# Side-chain edits at the interface between a nanobody and RsfS

Target, the ribosomal silencing factor RsfS: MHIDALKTLVLDALEELKARDIAVLDVSRLTSVTDLMVVASGTSNRHLAALSDKVIQAAKEQGVPPLGVEGEAGADWVLVDLGDLVVHIMLPETRELYDLERLWADLPTDGVALEEEAHGAS

Starting nanobody, numbered sequentially along the chain: QVQLVESGGGLVQPGRSLRLSCAASGYTFRLLALAWYRQAPGKQRELVASINFNGSTNYADSVKGRFTISRDNGKNTVYLQMNSLKPEDTAVYYCNVPGMGYWGQGTQVTVSS

Co-folded model of the target and the binder:
């Protein structure tokens, strides 16, 4: 699946179940571990589970079964690994504490800064 | 699911060094942030060091300059190099995936005067 279509599928799934503060981070020039990170907040541990399940099912329906899903029951942070795109679903306090957007912005790269796409692109 | 196993703890004299290892199972190690916590008897568990999936590190002030966290994604392993050990470093050290509920069983480090 093309990465832009995968991004749209993930964003649609998260928006359908009312994820909060969705951000898309292009990390392809900063690291080799993945190309896109989608970060979203949920309001409770149950909401995180519902959001992750929706993303997982939407991806499976399009022939992109997750490579892995991390986060125990009751976790404050769930990770869905779709390969070239990774989804982080977090409680707001956990997201602020670990601040993935800021950590990527501190990488020593050739002047490339981490950019949020959710505000203007989709 | 990820399982974490710590090793490398032991009894050492002040001023000596130890290297702790945390072996992780699972496919997603490359995507995980990992941290070392420690808990001394009668005290709260505290963050010692963390390493992000991009290699960025953070340290508690009490260990800065003495401890180094590192990762080897090829071996699914996180390390804590502990130099210039002090009696106040005595604790059970735990490997953890922050926010995801994954903890190792812990390894005891004892620095005796």
């Amino acid at each position: 699946m093309h990465i832009d279509a995968l991004k749209t599928l993930v964003l649609d799934a998260l928006e359908e179940l009312k994820a909060r503060d969705i951000a898309v981070l292009d990390v392809s020039r900063l690291t080799s571990v993945t190309d896109l990170m989608v970060v979203a907040s949920g309001t409770s541990n149950r909401h995180l589970a519902a959001l992750s399940d929706k993303v997982i099912q939407a991806a499976k329906e399009q022939g992109v079964p997750p490579l892995g899903v991390e986060g125990e029951a009751g976790a404050d942070w769930v990770l869905v690994d779709l390969g070239d795109l990774v989804v982080h679903i977090m409680l707001p306090e956990t997201r602020e504490l670990y601040d993935l957007e800021r950590l990527w912005a501190d990488l020593p790269t050739d002047g490339v800064a981490l950019e949020e796409e959710a505000h203007g692109a989709s | 699911q990820v399982q974490l196993v710590e090793s490398g703890g032991g009894l050492v004299q002040p001023g000596r060094s130890l290297r702790l290892s945390c072996a992780a199972s699972g496919y997603t190690f490359r995507l995980l942030a990992l941290a070392w916590y420690r808990q001394a008897p009668g005290k709260q568990r505290e963050l010692v060091a963390s390493i992000n999936f991009n290699g960025s590190t953070n340290y508690a002030d009490s260990v800065k300059g003495r401890f180094t966290i590192s990762r080897d994604n090829g071996k699914n392993t996180v390390y804590l190099q502990m130099n210039s050990l002090k009696p106040e470093d005595t604790a059970v050290y735990y490997c953890n995936v922050p926010g995801m509920g994954y903890w190792g069983q812990g390894t005891q480090v004892t620095v005796s005067s």

All structures and outcomes here are computed predictions, and no binding has been measured.

## CDR1 and the target strand around Glu70

Adding Thr28Leu to the starting binder should make binding weaker. Thr28, in CDR1, lies against target Gly68 and Glu70 and hydrogen-bonds to the latter. Leucine cannot form that side-chain bond, which may contribute, but the variant has no reliable pose to inspect. The starting design remains the parent.

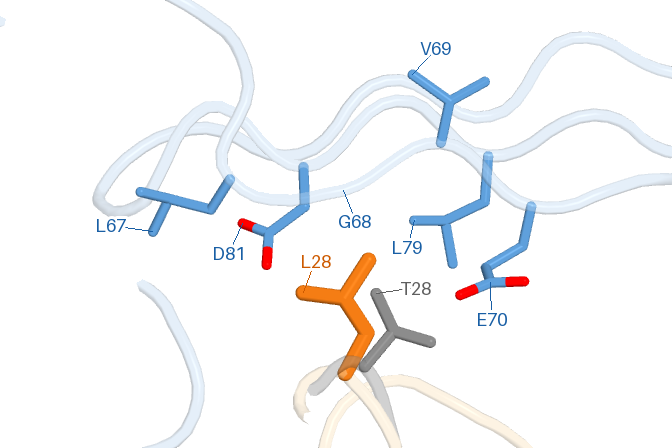
Thr28Leu overlaid on the parent's pose near target Gly68 and Glu70, with the old side chain gray, the new one orange and target residues blue. Only one of the repeated predictions is pictured each time, with dashes for its possible hydrogen bonds; the description keeps to bonds found in a majority of the models.

For the binder carrying Thr28Ala/Leu31Phe/Met100Leu, predicted association is strongly disfavored relative to the parent. Besides Thr28, the edits replace Leu31, which contacts target Val33, Leu79, Asp81 and Val86, and CDR3 Met100, which rests on target Glu70, Gly71, Trp77 and Leu79. The variant cannot be placed with confidence, and no single edit can be blamed.

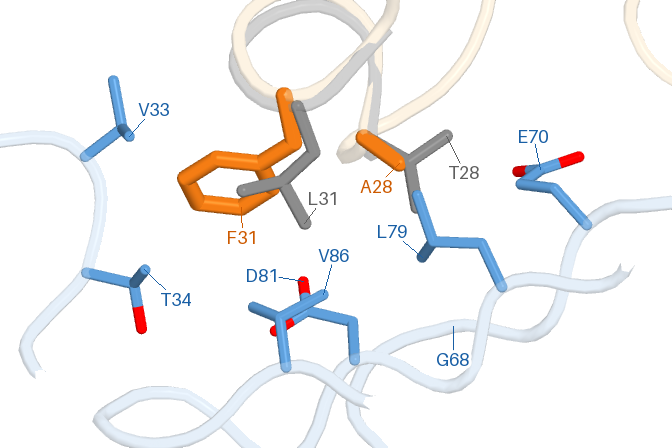
Thr28Ala and Leu31Phe overlaid on the parent's pose near target Val33, Glu70, Leu79 and Val86.

After Thr28Ser/Leu32Arg/Asn52Gly, predicted affinity is much lower. Serine keeps threonine's hydroxyl but lacks its methyl group. In the parent, Leu32 only grazes target Glu70 and Leu79, as CDR2 Asn52 does target Leu100 and Leu103. With the pose uncertain, the contacts leave this large loss unexplained.

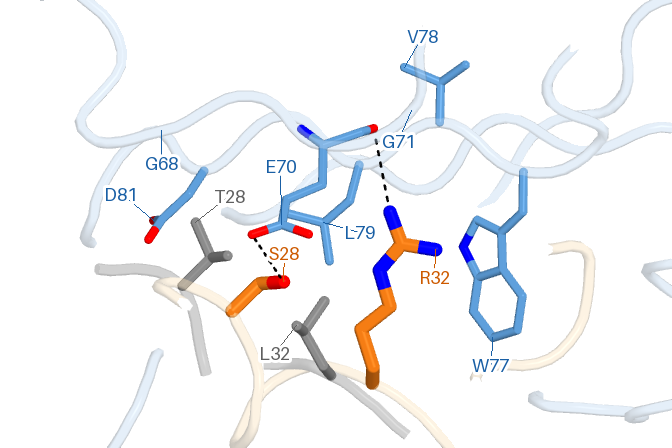
Thr28Ser and Leu32Arg near target Gly68, Glu70, Trp77 and Leu79.

## CDR2, CDR3 and the target's aromatic residues

The net prediction for Asn54Tyr is essentially unchanged binding. This CDR2 position trades contact with target Trp104 for target Thr31 and Leu103. As the pose shifts, binder Phe53 also leaves Trp104 and gains Thr31, Leu31 loses target Val33, and Met100 loses its backbone bond to target Glu72. Gains and losses apparently cancel, and the parent is retained.

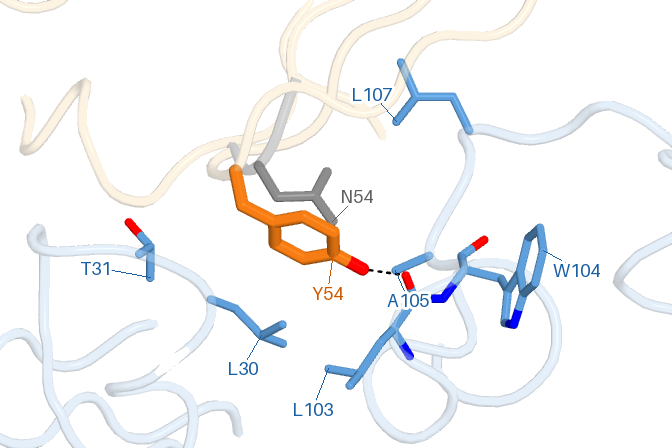
Asn54Tyr near target Thr31, Leu103 and Trp104.

Adding Gly99His should make binding tighter. Gly99, in CDR3, forms backbone hydrogen bonds with target Asp76 and Trp77. Histidine preserves them, adds a hydrogen bond to Asp76, and packs against target Asp76, Trp77, Thr94 and Tyr98. Its polar ring plausibly suits a site that is both acidic and aromatic. Elsewhere, binder Val2 gains contact with target Glu70 and Pro98 loses target Tyr98. This variant becomes the parent.

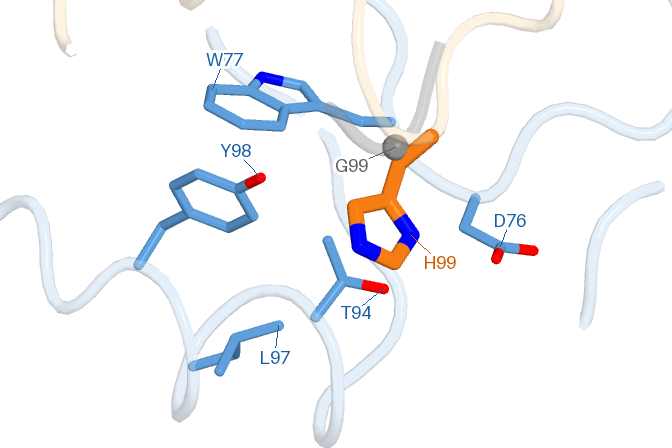
Gly99His among target Asp76, Trp77, Thr94 and Tyr98.

For the binder carrying Thr28Asn/Arg30Asn/Phe53Met, modelled association is disfavored. Asn28 lacks threonine's bond to target Glu70. Asn30 still touches target Val33 but forms neither arginine's bond to that backbone nor its salt bridge with target Asp81. Met53 keeps target Trp104 but loses Leu100, and binder Leu31 comes away from target Leu79 and Asp81. Any of these losses could contribute.

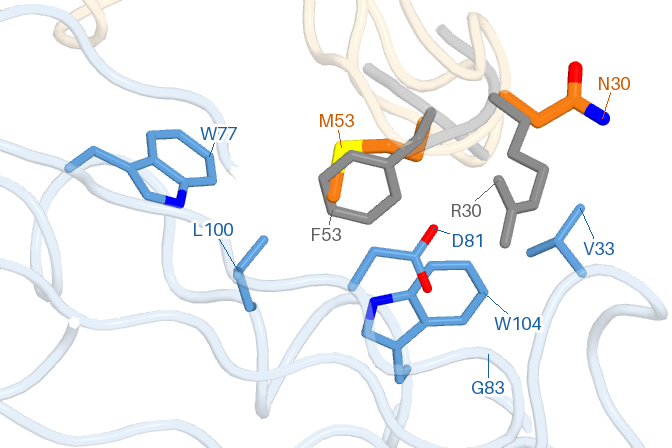
Arg30Asn and Phe53Met near target Val33, Asp81, Leu100 and Trp104.

## CDR1 near target Leu79 and Asp81

After Thr28Gln, predicted affinity is lower. The longer side chain still touches target Glu70 but hydrogen-bonds to target Asp81 instead and loses Gly68. Binder Arg30 also loses its bond to the target Val33 backbone. In this parent, the new bond evidently does not compensate.

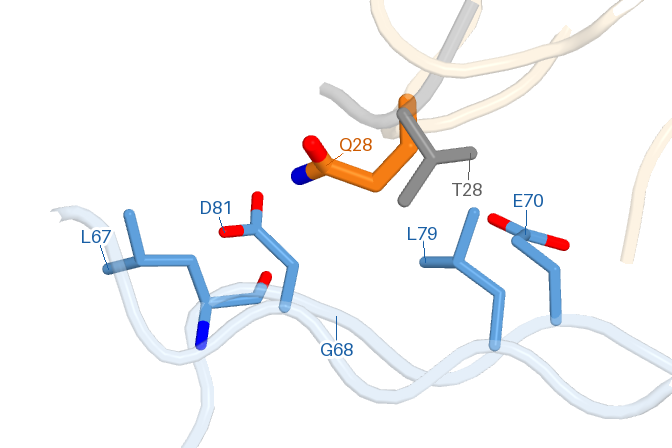
Thr28Gln near target Gly68, Glu70 and Asp81.

The forecast for Thr28Leu, now alongside His99, is poorer binding. Leucine sits against target Glu70 and Asp81 without hydrogen-bonding to either, probably a poor match for two carboxylates. Binder Arg30 loses both its Val33 backbone bond and its Asp81 salt bridge, and His99 no longer packs against target Trp77.

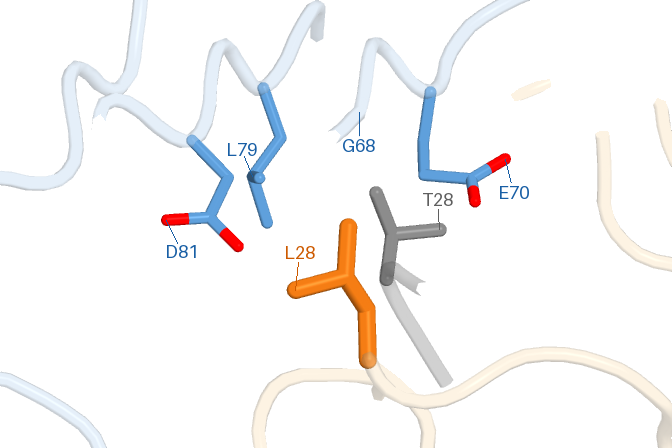
Thr28Leu near target Gly68, Glu70, Leu79 and Asp81.

Adding Leu31Trp should strengthen binding. Tryptophan retains leucine's contacts with target Leu79 and Val86, gives up Val33 and Asp81, and reaches target Thr31, Thr34 and Met37. The pose shifts, bringing binder Thr28 onto target Leu79 and taking Met100 off it, while Arg30 loses its hydrogen bond and salt bridge. Fuller coverage of a largely nonpolar patch seems to outweigh these losses. The variant, with Trp31 and His99, becomes the parent.

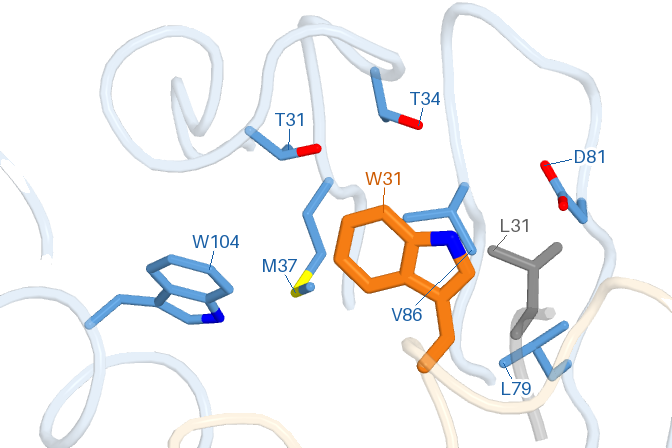
Leu31Trp among target Thr31, Thr34, Met37, Leu79 and Val86.

For the binder carrying Thr28Gln/Arg30Lys/Ser56Ile, computed association is less favorable than for the parent. Gln28 makes no persistent contact where threonine touched target Gly68, Glu70 and Leu79. Lys30 only brushes target Thr31 and Val33, and CDR2 position 56 has no stable contact before or after. Disengagement of CDR1 is a plausible cause, though the edits are not separated here.

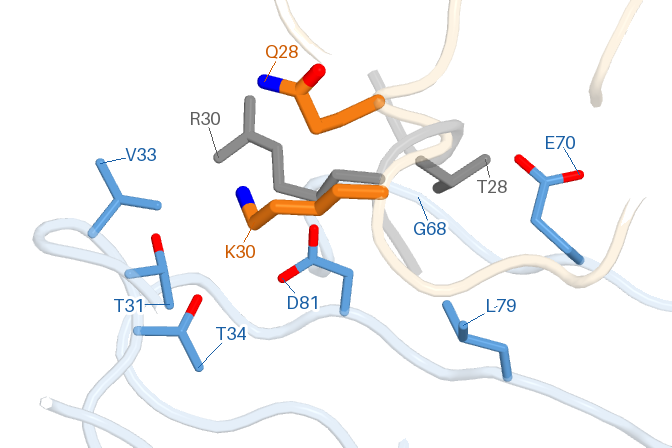
Thr28Gln and Arg30Lys near target Val33, Gly68, Glu70 and Leu79.

## CDR3 and the target loop around Asp76

After Thr28Leu/Asn52Ser/His99Gly, predicted affinity is far lower, and no dependable pose emerges. The edits remove the hydroxyl that bonds to target Glu70, shorten the lightly engaged Asn52, and delete the ring that lies against target Asp76 and Tyr98. The result agrees with the single edits at positions 28 and 99 but cannot apportion the loss.

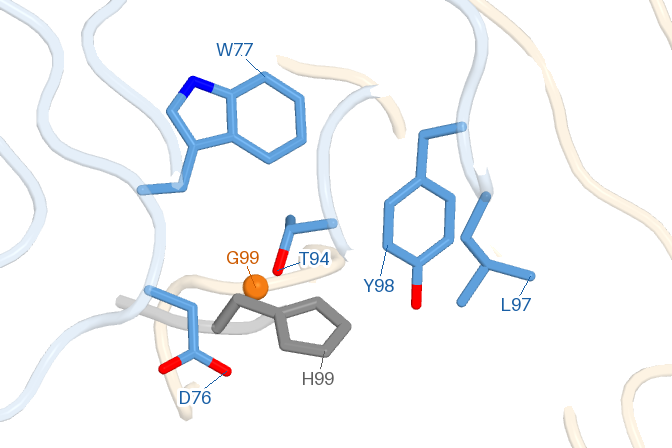
His99Gly near target Asp76, Trp77, Thr94 and Tyr98.

The net prediction for Gly101Arg is poorer binding. Gly101, in CDR3, makes only marginal contact with target Glu72, whereas arginine bonds to the target Ala73 backbone and lies along Gly74 and Ala75. Binder Asn52 and Phe53 gain target Tyr98 and Trp77, respectively, while Trp31 loses target Thr31. These mostly added contacts do not explain the decline; the loop may need glycine's backbone freedom.

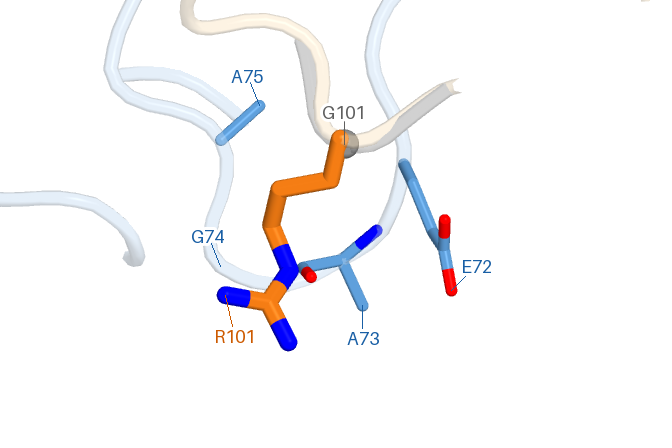
Gly101Arg beside target Glu72, Ala73, Gly74 and Ala75.

## The CDR1 and CDR2 side of the interface

Adding Arg30Lys should leave binding about the same. Either side chain rests against target Val33, and arginine's salt bridge is already absent in this parent, so lysine probably has little to replace. This points to the other edits as the source of the loss in Thr28Gln/Arg30Lys/Ser56Ile. Arg30 is retained.

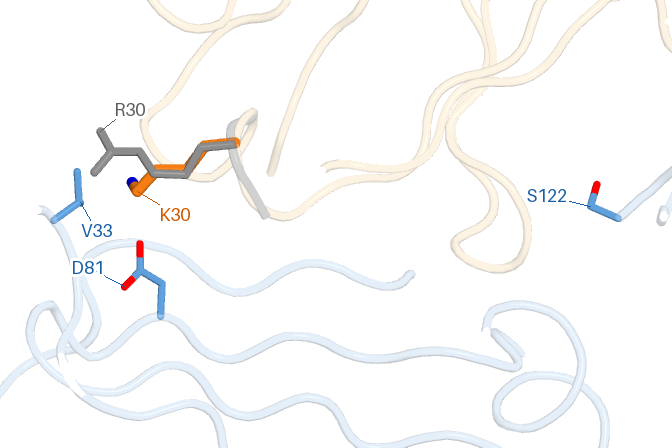
Arg30Lys near target Val33 and Asp81.

For the binder carrying Tyr27Lys, predicted association is on par with the parent. Tyr27, in CDR1, only skims target Leu67 and Asp81, and lysine skims Asp81 without forming a salt bridge. The position appears too peripheral for this change to matter, and the parent stays as it is.

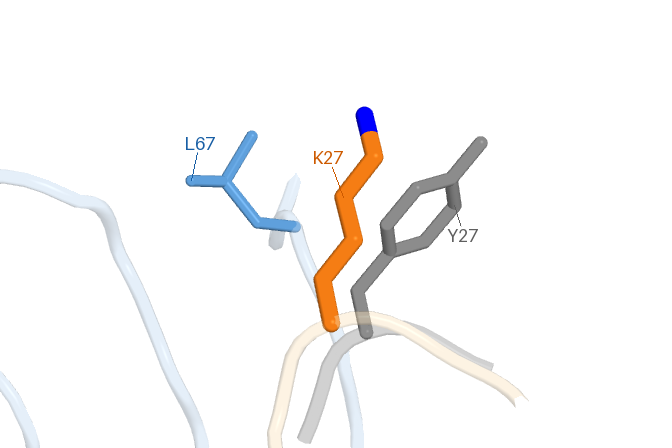
Tyr27Lys near target Leu67.

After Thr28Leu in the Trp31 background, predicted affinity is much lower. Leucine keeps threonine's contacts with target Gly68, Glu70 and Leu79 and adds Asp81, but the Glu70 hydrogen bond disappears and binder Trp31 loses target Met37. Extra nonpolar contact seems no substitute for a hydrogen-bond donor between these acidic residues.

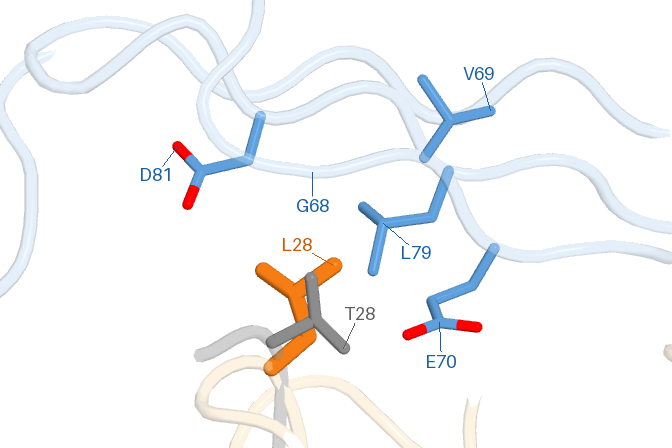
Thr28Leu among target Gly68, Glu70, Leu79 and Asp81.

The forecast for Tyr27Lys/Thr28Gln/Phe53Trp is improved binding. The pose shifts, with Lys27 making no lasting contact and Gln28 leaving target Gly68 and Glu70 to touch Leu79 and hydrogen-bond to Asp81. Binder Gln1 takes over a backbone bond to Glu70 from Val2. Trp53 keeps target Met37 and Leu100, exchanges Trp104 for target Val27 and Leu30, and bonds to the Leu100 backbone.

A larger ring with a hydrogen-bond donor plausibly suits this nonpolar site. Lys27 alone is neutral and Gln28 alone is unfavorable in an earlier parent, but Trp53 is never tested alone, so the gain belongs to the combination. All three edits are carried into the new parent.

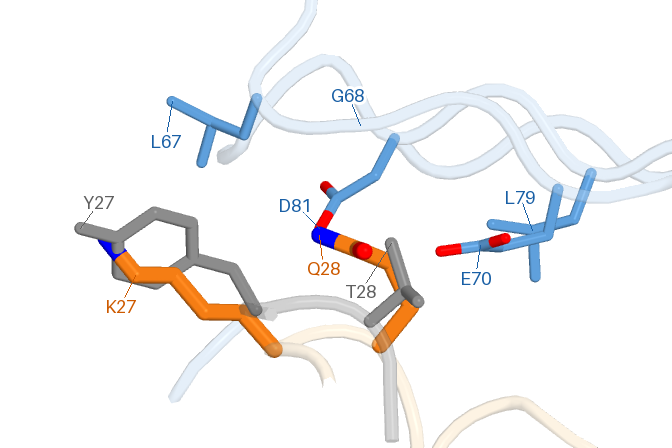
Tyr27Lys and Thr28Gln near target Leu67, Glu70, Leu79 and Asp81.

## In and around the site at target Trp77

Adding Gly101Glu should make binding much weaker. The parent's glycine lies just within reach of target Glu72, so charge repulsion is possible, although the pose is too uncertain to show it. Since arginine is also unfavorable here, the loss of glycine's small size or flexibility may be the shared problem.

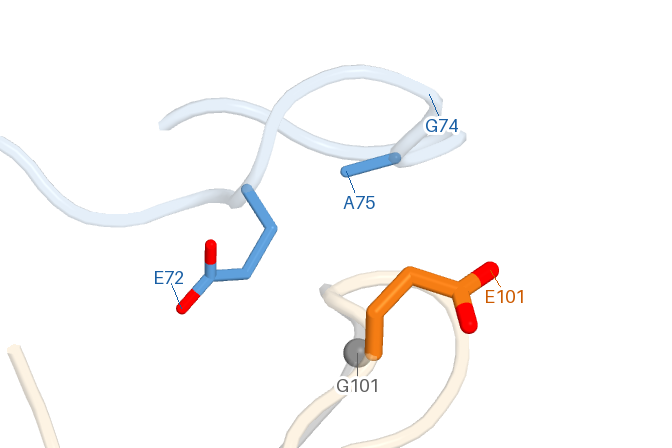
Gly101Glu near target Glu72, Gly74 and Ala75.

For the binder carrying Gln28Thr/Trp53Phe/His99Gly, modelled association is disfavored relative to the parent. Thr28 bonds to target Glu70 in place of Asp81, and binder Gln1 loses its Glu70 bond. Phe53 gains target His88 and Trp104 but gives up Val27, Leu30 and the Leu100 backbone bond. Gly99 keeps only the backbone pairing with target Asp76 and Trp77. The lost ring contacts probably matter, though these reversions are not separated.

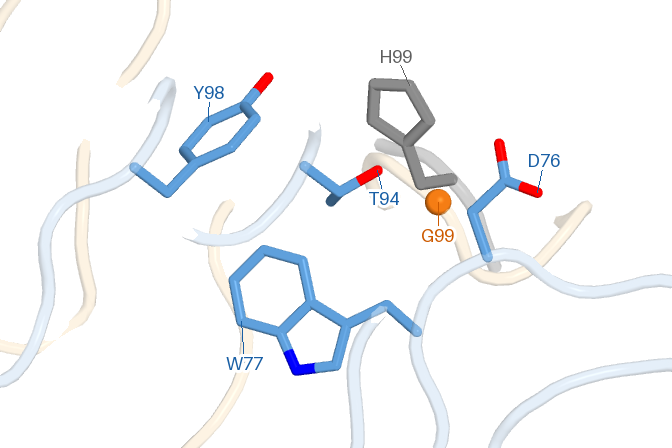
His99Gly beside target Asp76, Trp77, Thr94 and Tyr98.

After Ala33Met, predicted affinity is far lower. Both residues at this CDR1 position contact target Trp77 and Tyr98, but with methionine the pose shifts and binder Trp31 loses target Thr34, Leu79 and Val86. Binder Val2 gains a backbone bond to target Glu70 and Met100 regains target Leu79, evidently without compensating. The longer side chain may act as a wedge that unseats Trp31.

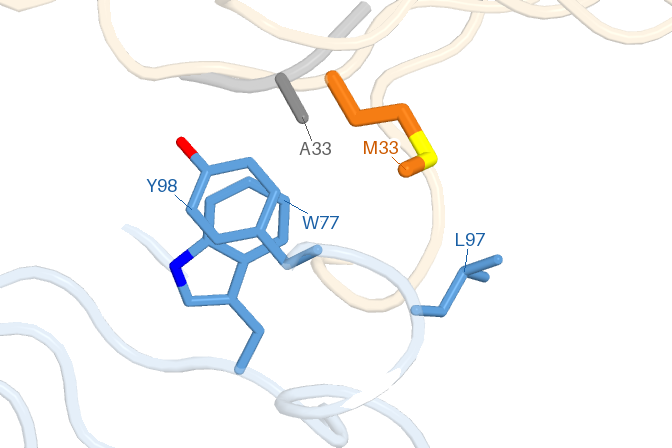
Ala33Met near target Trp77, Leu97 and Tyr98.

## The interface as a whole

The best design carries Tyr27Lys/Thr28Gln/Leu31Trp/Phe53Trp/Gly99His. It is predicted to bind far better than the starting nanobody, and its interface is modelled with confidence.

Best design: QVQLVESGGGLVQPGRSLRLSCAASGKQFRWLALAWYRQAPGKQRELVASINWNGSTNYADSVKGRFTISRDNGKNTVYLQMNSLKPEDTAVYYCNVPHMGYWGQGTQVTVSS

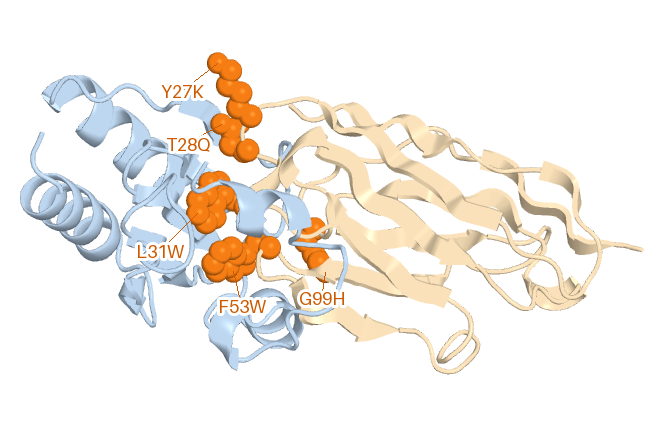
The complete complex, with the target pale blue, the binder pale orange and side chains that differ from the start shown as orange spheres.

The predictions favor large aromatic side chains on the nonpolar surface around target Met37. Binder Trp31, supported by a single edit, extends from there to target Leu79 and Val86. Trp53, supported only in combination, covers target Val27, Leu30 and Leu100.

In CDR3, they favor histidine at position 99, which adds a polar ring to the backbone pairing with target Asp76 and Trp77. Binder Met100 and Tyr102 hold the target segment from Glu70 to Glu72, although neither is varied alone. Position 28 appears to need a hydrogen-bond donor that fits the pose: threonine facing target Glu70, or glutamine facing Asp81 when accompanied by Lys27 and Trp53.

Position 33 is best left as alanine and position 101 as glycine, while Lys27, Lys30 and Tyr54 are each tolerated without predicted gain. The changes to avoid, on these predictions, are leucine at position 28, methionine's extra bulk at 33, long charged side chains at 101, and removal of the histidine at 99.